The surface this binder covers on hisH, a subunit of imidazole glycerol phosphate synthase from Cyanidium caldarium, is a patch of strands and adjoining loops. It offers exposed backbone for hydrogen bonds, aromatic rings to lean on and several charged side chains. The binder is a nanobody of 121 residues. Nothing here was measured: all structures and binding effects are computational predictions.

Target sequence: MKNIGIINCGMGNLHSVSNAISNIGFNPVIINASKDLVSFACSALVLPGVGSFDLAIDRLEKKNLIEPVKLWIQEDRPFVGICLGLQLLFEGSDEGSKPGLKIFNGYVSQFKHSLVKKVPHMGWNKLYFNRFNTIDNLVPHYFHYDLQPWAYFVHSYYIEPKDCYTFNTTSLTFYGKQKIVSSISYNNILATQFHPEKSGLFGLFILKRFLSSY

Starting nanobody: EVQLVESGGGLVQAGGSLRLFCAASGFTFSSHFMAWLRQAPGKRREWVAMINTGGETDYADSVKDRFTISRDNAKNTVSLQMNSLKPEDTAIYFCAAEVWFTGKYFYTDYWGQGTQVTVSS

Folding the sequences together gives this model.
């Protein structure tokens, strides 16, 4: 059974992520310090989170996890970003003033009331895929009866990638008039704005498929 | 402002060939997936062919091996070579950018006004 490290930013529901990882056949371990990355010999790393961008960065700094997480990604080791964990991969956010991890070019923007009526975007919403950049190329085959995949969202900010060529956009979602990049991939990174741990069989399937590839 | 302008449509006999062209402007062409869609009278709009930024292609089963999509990033153009045309290929053909699918349905922000292709028997 492989160990999957779940980074504890002190934010979000680690229990839901841990349960999802266990349910798909892996051993979830909580990462509170850089030494935990070594001592648990994790095969993949998960950065979950909801809430404040700046607070998450501060807590990663306090735990001395900024550079180890960047190095993990730079070494092309399996990585999953969930919700805030997707946003932290970018340069920064309208929510705060601290720089993100700067793995990808682009910024995180607040929803505009001219485009959406309620913030946060909370609840189930459908995903759109292209034919070239699908999550593990299995999502279209899995939903072959014209089923629309749905995922659970809870967020007040969304990513605005710059130029869109430092990573692959793997799904889009529409909330009001706002188009959202709802998932991305690049090398051994999978990152979603939705919560796969709360998205039923679809969410568990994409996590299992991604983590089983390593 | 994004503009996609199709040309090259017309009347052709069954078994014949046509080449469609699409001139694109108002966006960074080389960074976008491009596609051809079509809509026959009384039918839903369907996708025909797609080409990604790296030149990889995909086709609907109904046109596979007969149609070829290509792009010229230097000229910001997309073309569709249509061979062995059949009466059921009769439709308005649309150039599109960034086509996304949910099941059998699709979405695109950008498509042109279309060019008519008519295949007579």
């Amino acid at each position: 059974m492989k160990n999957i490290g779940i980074i504890n930013c002190g934010m979000g529901n680690l229990h839901s992520v841990s349960n999802a990882i266990s349910n798909i056949g892996f051993n979830p371990v909580i990462i509170n310090a850089s030494k935990d990355l070594v001592s648990f010999a994790c095969s993949a790393l998960v950065l979950p989170g909801v809430g404040s961008f700046d607070l998450a960065i501060d807590r990663l700094e306090k735990k001395n996890l900024i550079e180890p997480v960047k190095l993990w990604i730079q070494e092309d080791r399996p990585f999953v970003g969930i919700c805030l964990g997707l946003q932290l991969l970018f340069e920064g956010s309208d929510e705060g003033s601290k720089p993100g991890l700067k793995i990808f070019n682009g910024y995180v923007s607040q929803f505009k009331h001219s485009l959406v009526k309620k913030v946060p975007h909370m609840g189930w919403n459908k995903l759109y895929f292209n034919r070239f950049n699908t999550i593990d190329n299995l999502v279209p085959h899995y939903f072959h009866y014209d089923l629309q995949p749905w995922a659970y969202f809870v967020h007040s900010y969304y990513i605005e990638p710059k130029d869109c060529y430092t990573f692959n956009t793997t799904s889009l979602t529409f909330y009001g008039k706002q188009k959202i990049v709802s998932s991305i991939s690049y090398n051994n990174i999978l990152a979603t704005q939705f919560h796969p741990e709360k998205s039923g069989l679809f969410g568990l399937f994409i996590l299992k498929r991604f983590l089983s590839s390593y | 402002e994004v503009q996609l302008v199709e040309s090259g449509g017309g009347l052709v006999q069954a078994g014949g060939s046509l080449r469609l062209f699409c001139a694109a402007s108002g966006f960074t062409f080389s960074s976008h997936f491009m596609a051809w869609l079509r809509q026959a009278p009384g039918k839903r709009r369907e996708w025909v062919a797609m080409i990604n930024t790296g030149g990889e292609t995909d086709y609907a089963d109904s046109v596979k091996d007969r149609f070829t999509i290509s792009r010229d990033n230097a000229k910001n153009t997309v073309s569709l070579q249509m061979n062995s045309l059949k009466p059921e290929d009769t439709a308005i053909y649309f150039c599109a950018a960034e086509v996304w699918f949910t099941g059998k349905y699709f979405y695109t922000d950008y498509w042109g006004q279309g060019t008519q292709v008519t295949v007579s028997s």

Numbering runs sequentially along each chain, without an antibody scheme. At the start, the binder's CDR3 loop lays Trp100 across the strands, while its Phe33, Trp47 and CDR2 gather around target Arg131 and Phe132. Each candidate is made from, and compared with, the best design so far, called the parent.

## Candidate 1: V99I and K104S

In CDR3, Val99 grazes target Asn130, and Lys104 grazes target Asp146. Together, V99I and K104S are predicted to be neutral for binding, so the parent stays.

Ile99 lightly touches target Phe129 and Asn130, and Ser104 still skims Asp146. Both contacts remain marginal, which may explain the tie.

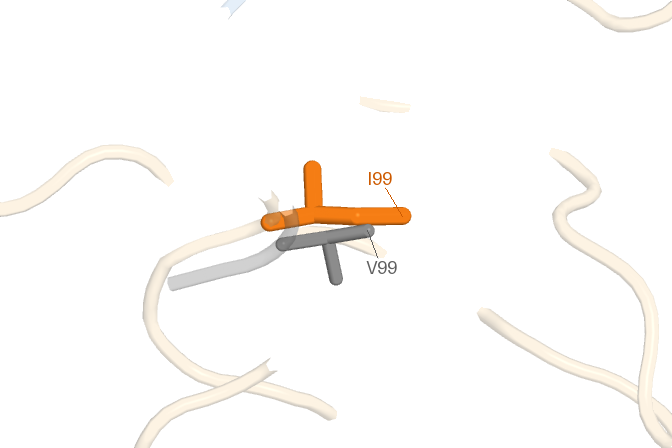
V99I, with no target residue near enough to draw; close-ups show old side chains in gray, new ones in orange and target residues in blue. The close-ups each come from a single predicted structure, whose polar contacts are dashed; the description keeps to bonds found in a majority of the models.

## Candidate 2: E56Y, K104S and Y105E

Glu56 in CDR2 brushes target Phe132, while Lys104 and Tyr105 in CDR3 brush target Asp146 and Gln148. Introducing E56Y, K104S and Y105E leaves predicted affinity about unchanged, and none is kept.

Tyr56 and Ser104 make only faint contact. Glu105 forms a salt bridge with target Lys126 and a hydrogen bond to Gln148, and the binder also reaches target Thr166 and Phe167. Added contacts alone evidently do not guarantee a better prediction.

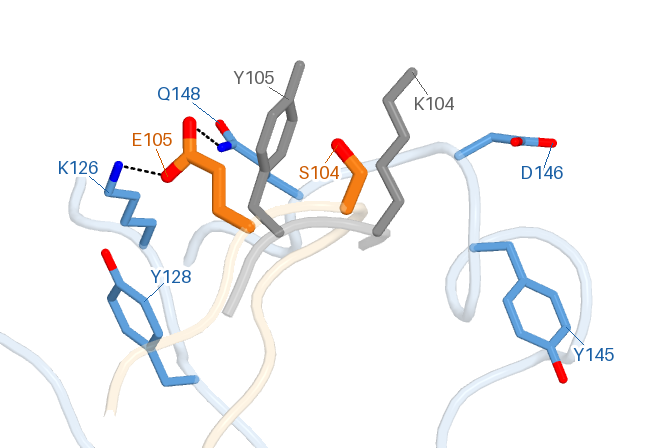
Y105E and K104S beside target Lys126, Tyr145, Asp146 and Gln148.

## Candidate 3: K104N

This mutation removes the positive charge that just reaches target Asp146. K104N yields a binder expected to grip about as firmly as the parent, which is retained.

Asn104 grazes target Tyr145 instead, suggesting that the lysine contributes little in this setting.

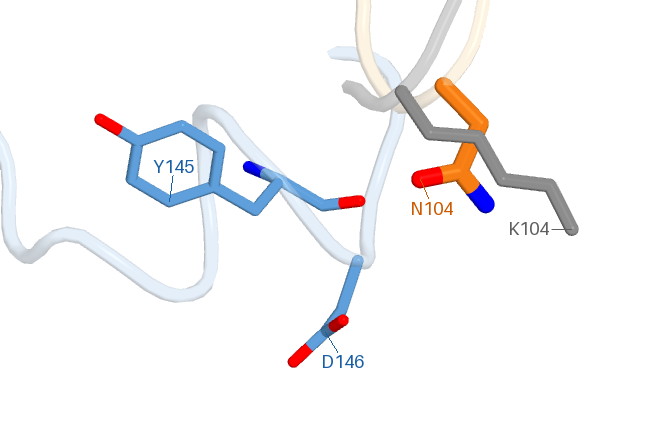
K104N beside target Tyr145 and Asp146.

## Candidate 4: F101M

Phe101 in CDR3 rests against target Arg131 and shares a backbone hydrogen bond with target Phe129. Predicted binding after F101M is reduced, so phenylalanine stays.

Met101 keeps both interactions, but its neighbors shift. The binder gains contacts with target Asn130 and Lys179, while Trp100 loses target Ser171 and Tyr107 loses target Tyr128. A flat, rigid ring may suit the arginine and brace the loop better than a flexible chain.

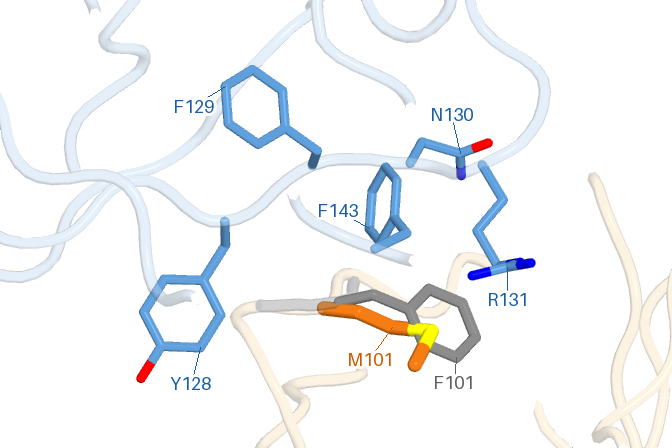
F101M among target Tyr128, Phe129, Asn130 and Arg131.

## Candidate 5: K104S and Y105E

The parent's Lys104 and Tyr105 have only glancing contact with target Asp146 and Gln148. The model suggests that K104S with Y105E leaves affinity higher than before, and this candidate becomes the parent.

Ser104 skims target Tyr145, and Glu105 pairs with target Lys126. The complementary charges are a plausible benefit, though neither mutation is tested alone. The same pair gave no gain alongside E56Y, which hints that Tyr56 offset it.

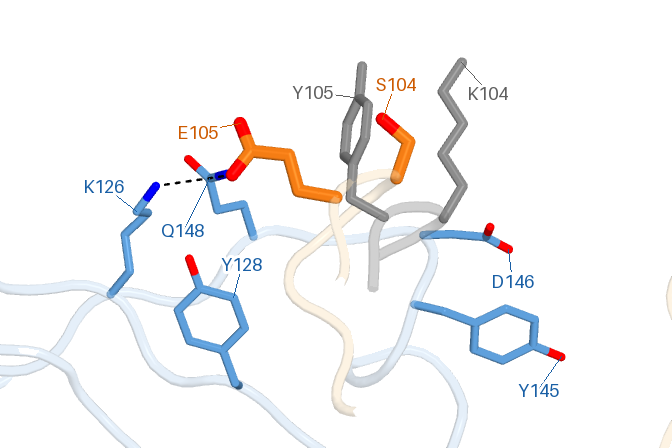
Y105E and K104S with target Lys126, Tyr128, Tyr145, Asp146 and Gln148.

## Candidate 6: A97T, S104K and E105D

Ala97, at the base of CDR3, has no lasting target contact; Ser104 skims target Tyr145, and Glu105 bridges to target Lys126. The combination of A97T, S104K and E105D is predicted to be favorable for binding, and all three carry forward.

Neither Thr97 nor Lys104 steadily touches the target, and the shorter Asp105 gives up the salt bridge, merely brushing target Gln148. The backbone of binder Val99 gains a hydrogen bond to target Asn130. The loop may sit better, but the mutated residues' own contacts do not explain the gain.

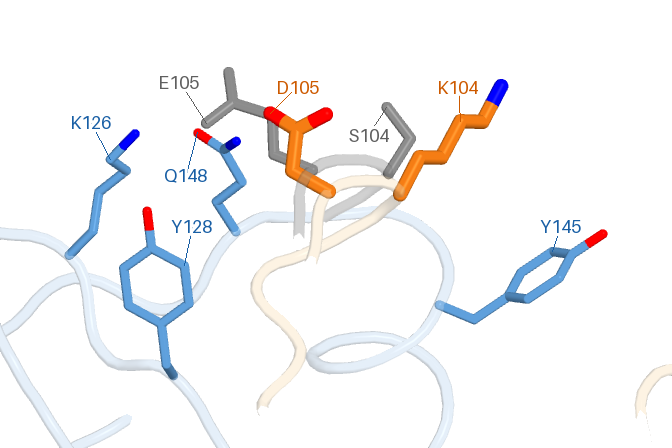
E105D and S104K near target Lys126, Tyr145 and Gln148.

## Candidate 7: W100Y and F101M

Binder Trp100 lies against target Tyr128, Phe129, Asn130, Thr169, Ser171 and Leu172, while Phe101 engages target Phe129 and Arg131. Introducing W100Y and F101M decreases computed affinity, and both are discarded.

The smaller Tyr100 no longer reaches Ser171. The loop picks up contacts with target Tyr145 and Asp146, but binder Glu56 and Asp58 come away from target Phe132. Since F101M was already unfavorable alone, the tyrosine's share of the loss is uncertain.

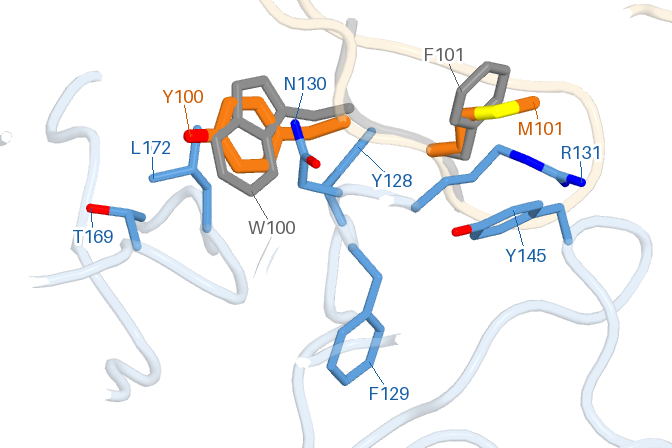
W100Y and F101M against target Tyr128, Phe129, Arg131, Thr169 and Leu172.

## Candidate 8: K104R

In this parent, Lys104 makes no persistent contact with the target. K104R yields a binder predicted to hold on about as firmly, so lysine remains.

Arg104 leans on target Asp146 and forms a salt bridge with it. Elsewhere, CDR1 gains contacts with target Thr166 and Phe167, and Trp100 loses target Ser171. The new ion pair may only repay the cost of shedding water and fixing a long side chain in place.

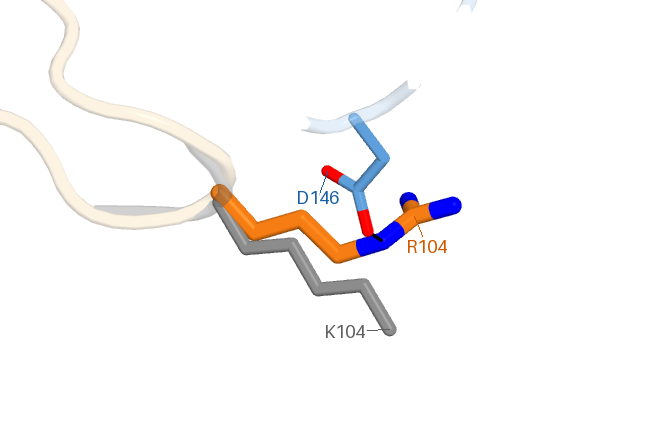
K104R beside target Asp146.

## Candidate 9: S31D, K104D and D105E

Ser31 in CDR1 grazes target Tyr165, Lys104 has no steady partner, and Asp105 brushes target Gln148. Modelled binding after S31D, K104D and D105E is essentially unchanged, and the parent stands.

Asp31 settles against Tyr165, Asp104 finds no partner, and Glu105 regains the salt bridge to target Lys126. These effects may be small or may cancel one another.

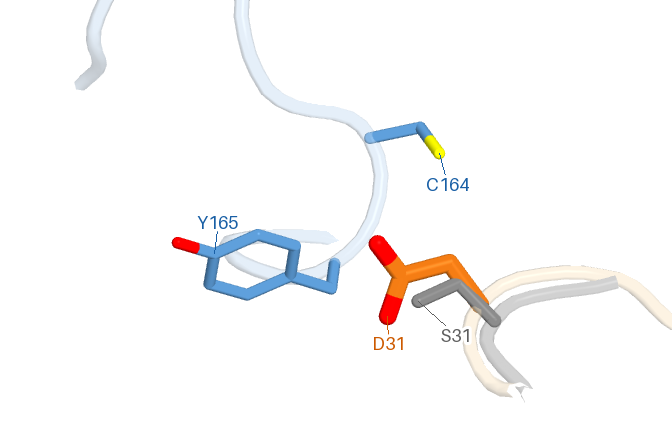
S31D near target Cys164 and Tyr165.

## Candidate 10: S31D and V99I

Binder Ser31 lightly touches target Tyr165, and Val99 bonds through its backbone to target Asn130. The model suggests that S31D with V99I raises affinity, making this the new parent.

Asp31 has no stable contact here, and Ile99 keeps the same hydrogen bond, so these contacts leave the gain unexplained. The larger isoleucine might support the loop's shape. If so, context probably matters, since V99I with K104S was neutral in the starting design.

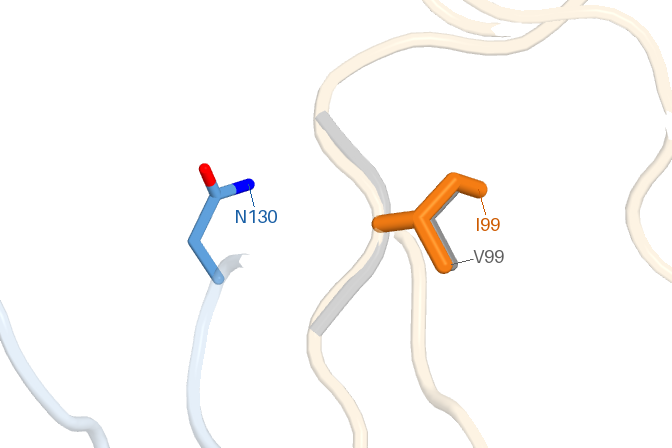
V99I beside target Asn130.

## Candidate 11: G103Y

Gly103 in CDR3 now shares a backbone hydrogen bond with target Leu147. G103Y is predicted to be unfavorable for binding, and glycine is kept.

Tyr103 spreads over the target loop from Tyr145 to Gln148 and makes a backbone hydrogen bond to Gln148. However, the Leu147 bond disappears, and binder Lys104 loses the contact with target Asp146 that it has in this parent. Glycine probably permits a close backbone approach that a bulky ring disrupts.

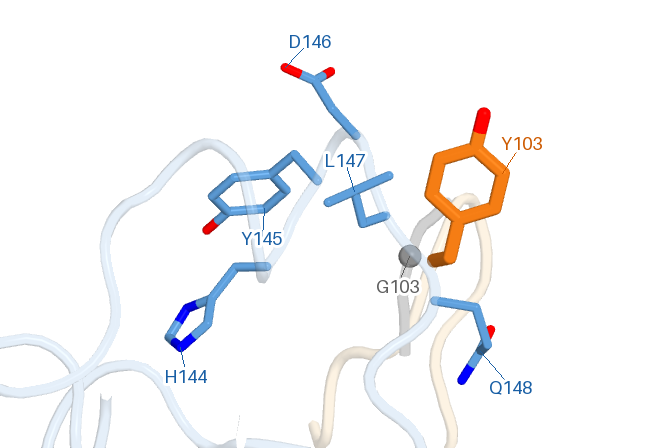
G103Y along target His144, Tyr145, Asp146, Leu147 and Gln148.

## Candidate 12: I99V

This reversion trims one carbon from Ile99, whose backbone bonds to target Asn130. Introducing I99V lowers predicted affinity, so isoleucine stays.

Val99 preserves the bond, and binder Asp31 even gains contact with target Tyr165. This single change isolates a benefit of isoleucine in the present parent, perhaps through packing within the binder.

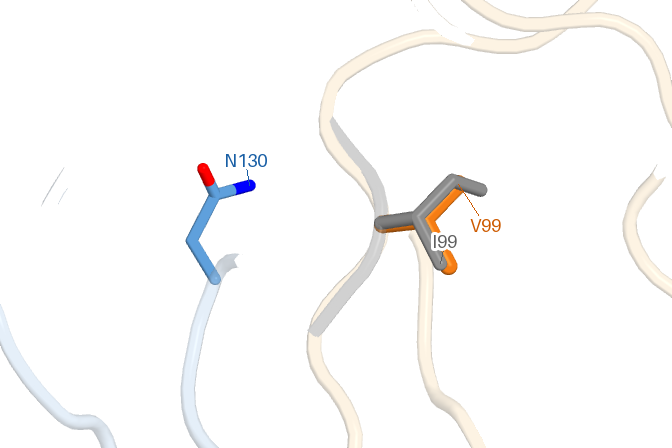
I99V beside target Asn130.

## Candidate 13: D31M, N52I and K104N

Binder Asp31 has no regular partner, Asn52 in CDR2 sits against target Phe132, and Lys104 rests on target Asp146. Combining D31M, N52I and K104N yields a binder expected to grip far less firmly than the parent, and it is dropped.

Met31 reaches target Cys164, while Ile52 and Asn104 keep the old partners. But binder Phe33 loses target Asn133, and Gly103 loses its bond to target Leu147. K104N was neutral earlier, so the new hydrophobic residues may be unsettling the fit, though no single mutation can be blamed.

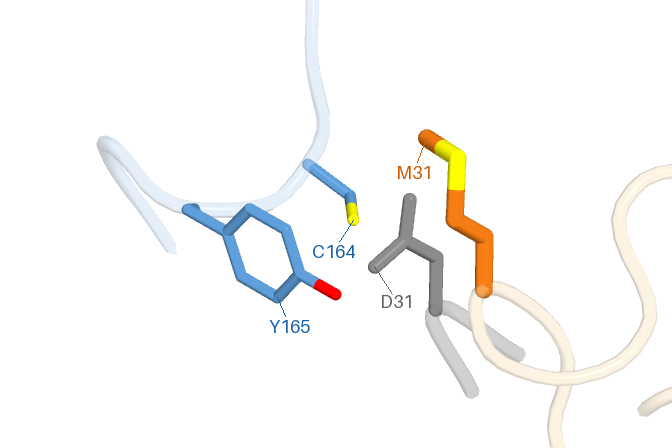
D31M near target Cys164 and Tyr165.

## Candidate 14: I99V and D105E

Binder Ile99 bonds through its backbone to target Asn130, and Asp105 just reaches target Gln148. Predicted binding after I99V and D105E is slightly reduced, and the parent is kept.

Val99 retains the bond, and Glu105 forms the salt bridge with target Lys126. The loss is milder than with I99V alone, so the glutamate may partly compensate.

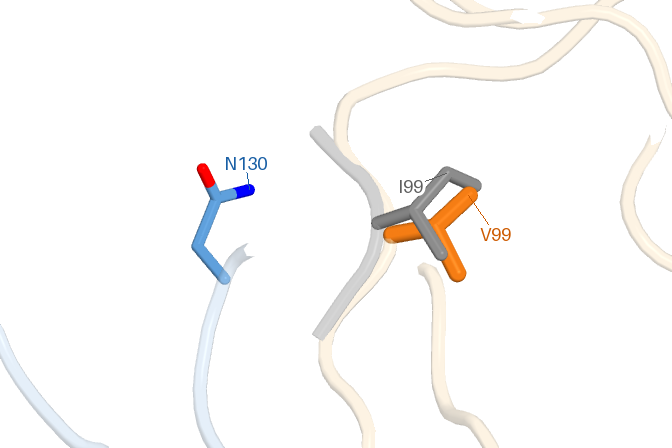
I99V next to target Asn130.

## The resulting design

The best design is candidate 10, which carries S31D, A97T, V99I and Y105D relative to the start. It is predicted to bind far better than the starting nanobody, and its interface is modelled with confidence.

Final sequence: EVQLVESGGGLVQAGGSLRLFCAASGFTFSDHFMAWLRQAPGKRREWVAMINTGGETDYADSVKDRFTISRDNAKNTVSLQMNSLKPEDTAIYFCATEIWFTGKDFYTDYWGQGTQVTVSS

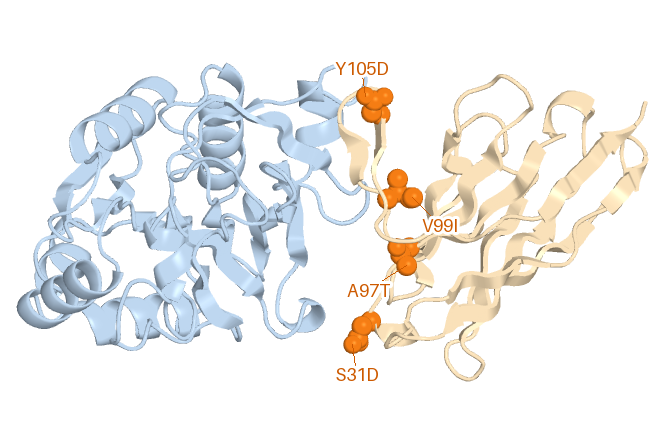
The whole final complex, with the target pale blue, the binder pale orange and the side chains that differ from the start as orange spheres.

## What this target wants

The predictions favor an aromatic CDR3 core: Trp100 across the target's strands, Phe101 against target Arg131, and Tyr107 on target Tyr128, Phe174 and Lys179. Hydrogen bonds from binder Ile99, Phe101, Thr102 and Gly103 fasten the loop to target Asn130, Phe129, Leu127 and Leu147, respectively. Binder Phe33, Trp47, Met50 and Asn52 surround target Arg131 and Phe132, while the acidic Asp58 and Asp109 pair with target Arg131 and Lys179.

Around this core, the favored design has isoleucine at 99, glycine at 103 and an acidic residue at 105, which need not form a salt bridge. Asp31 and Thr97 accompany gains but are never tested alone, and position 104 appears to tolerate several polar side chains. The predictions argue against methionine at 101, a bulky ring at 103 and the combination of D31M, N52I and K104N. Extra contacts at the rim often bring no predicted gain, so they are a poor reason to disturb the aromatic packing or the backbone pairing.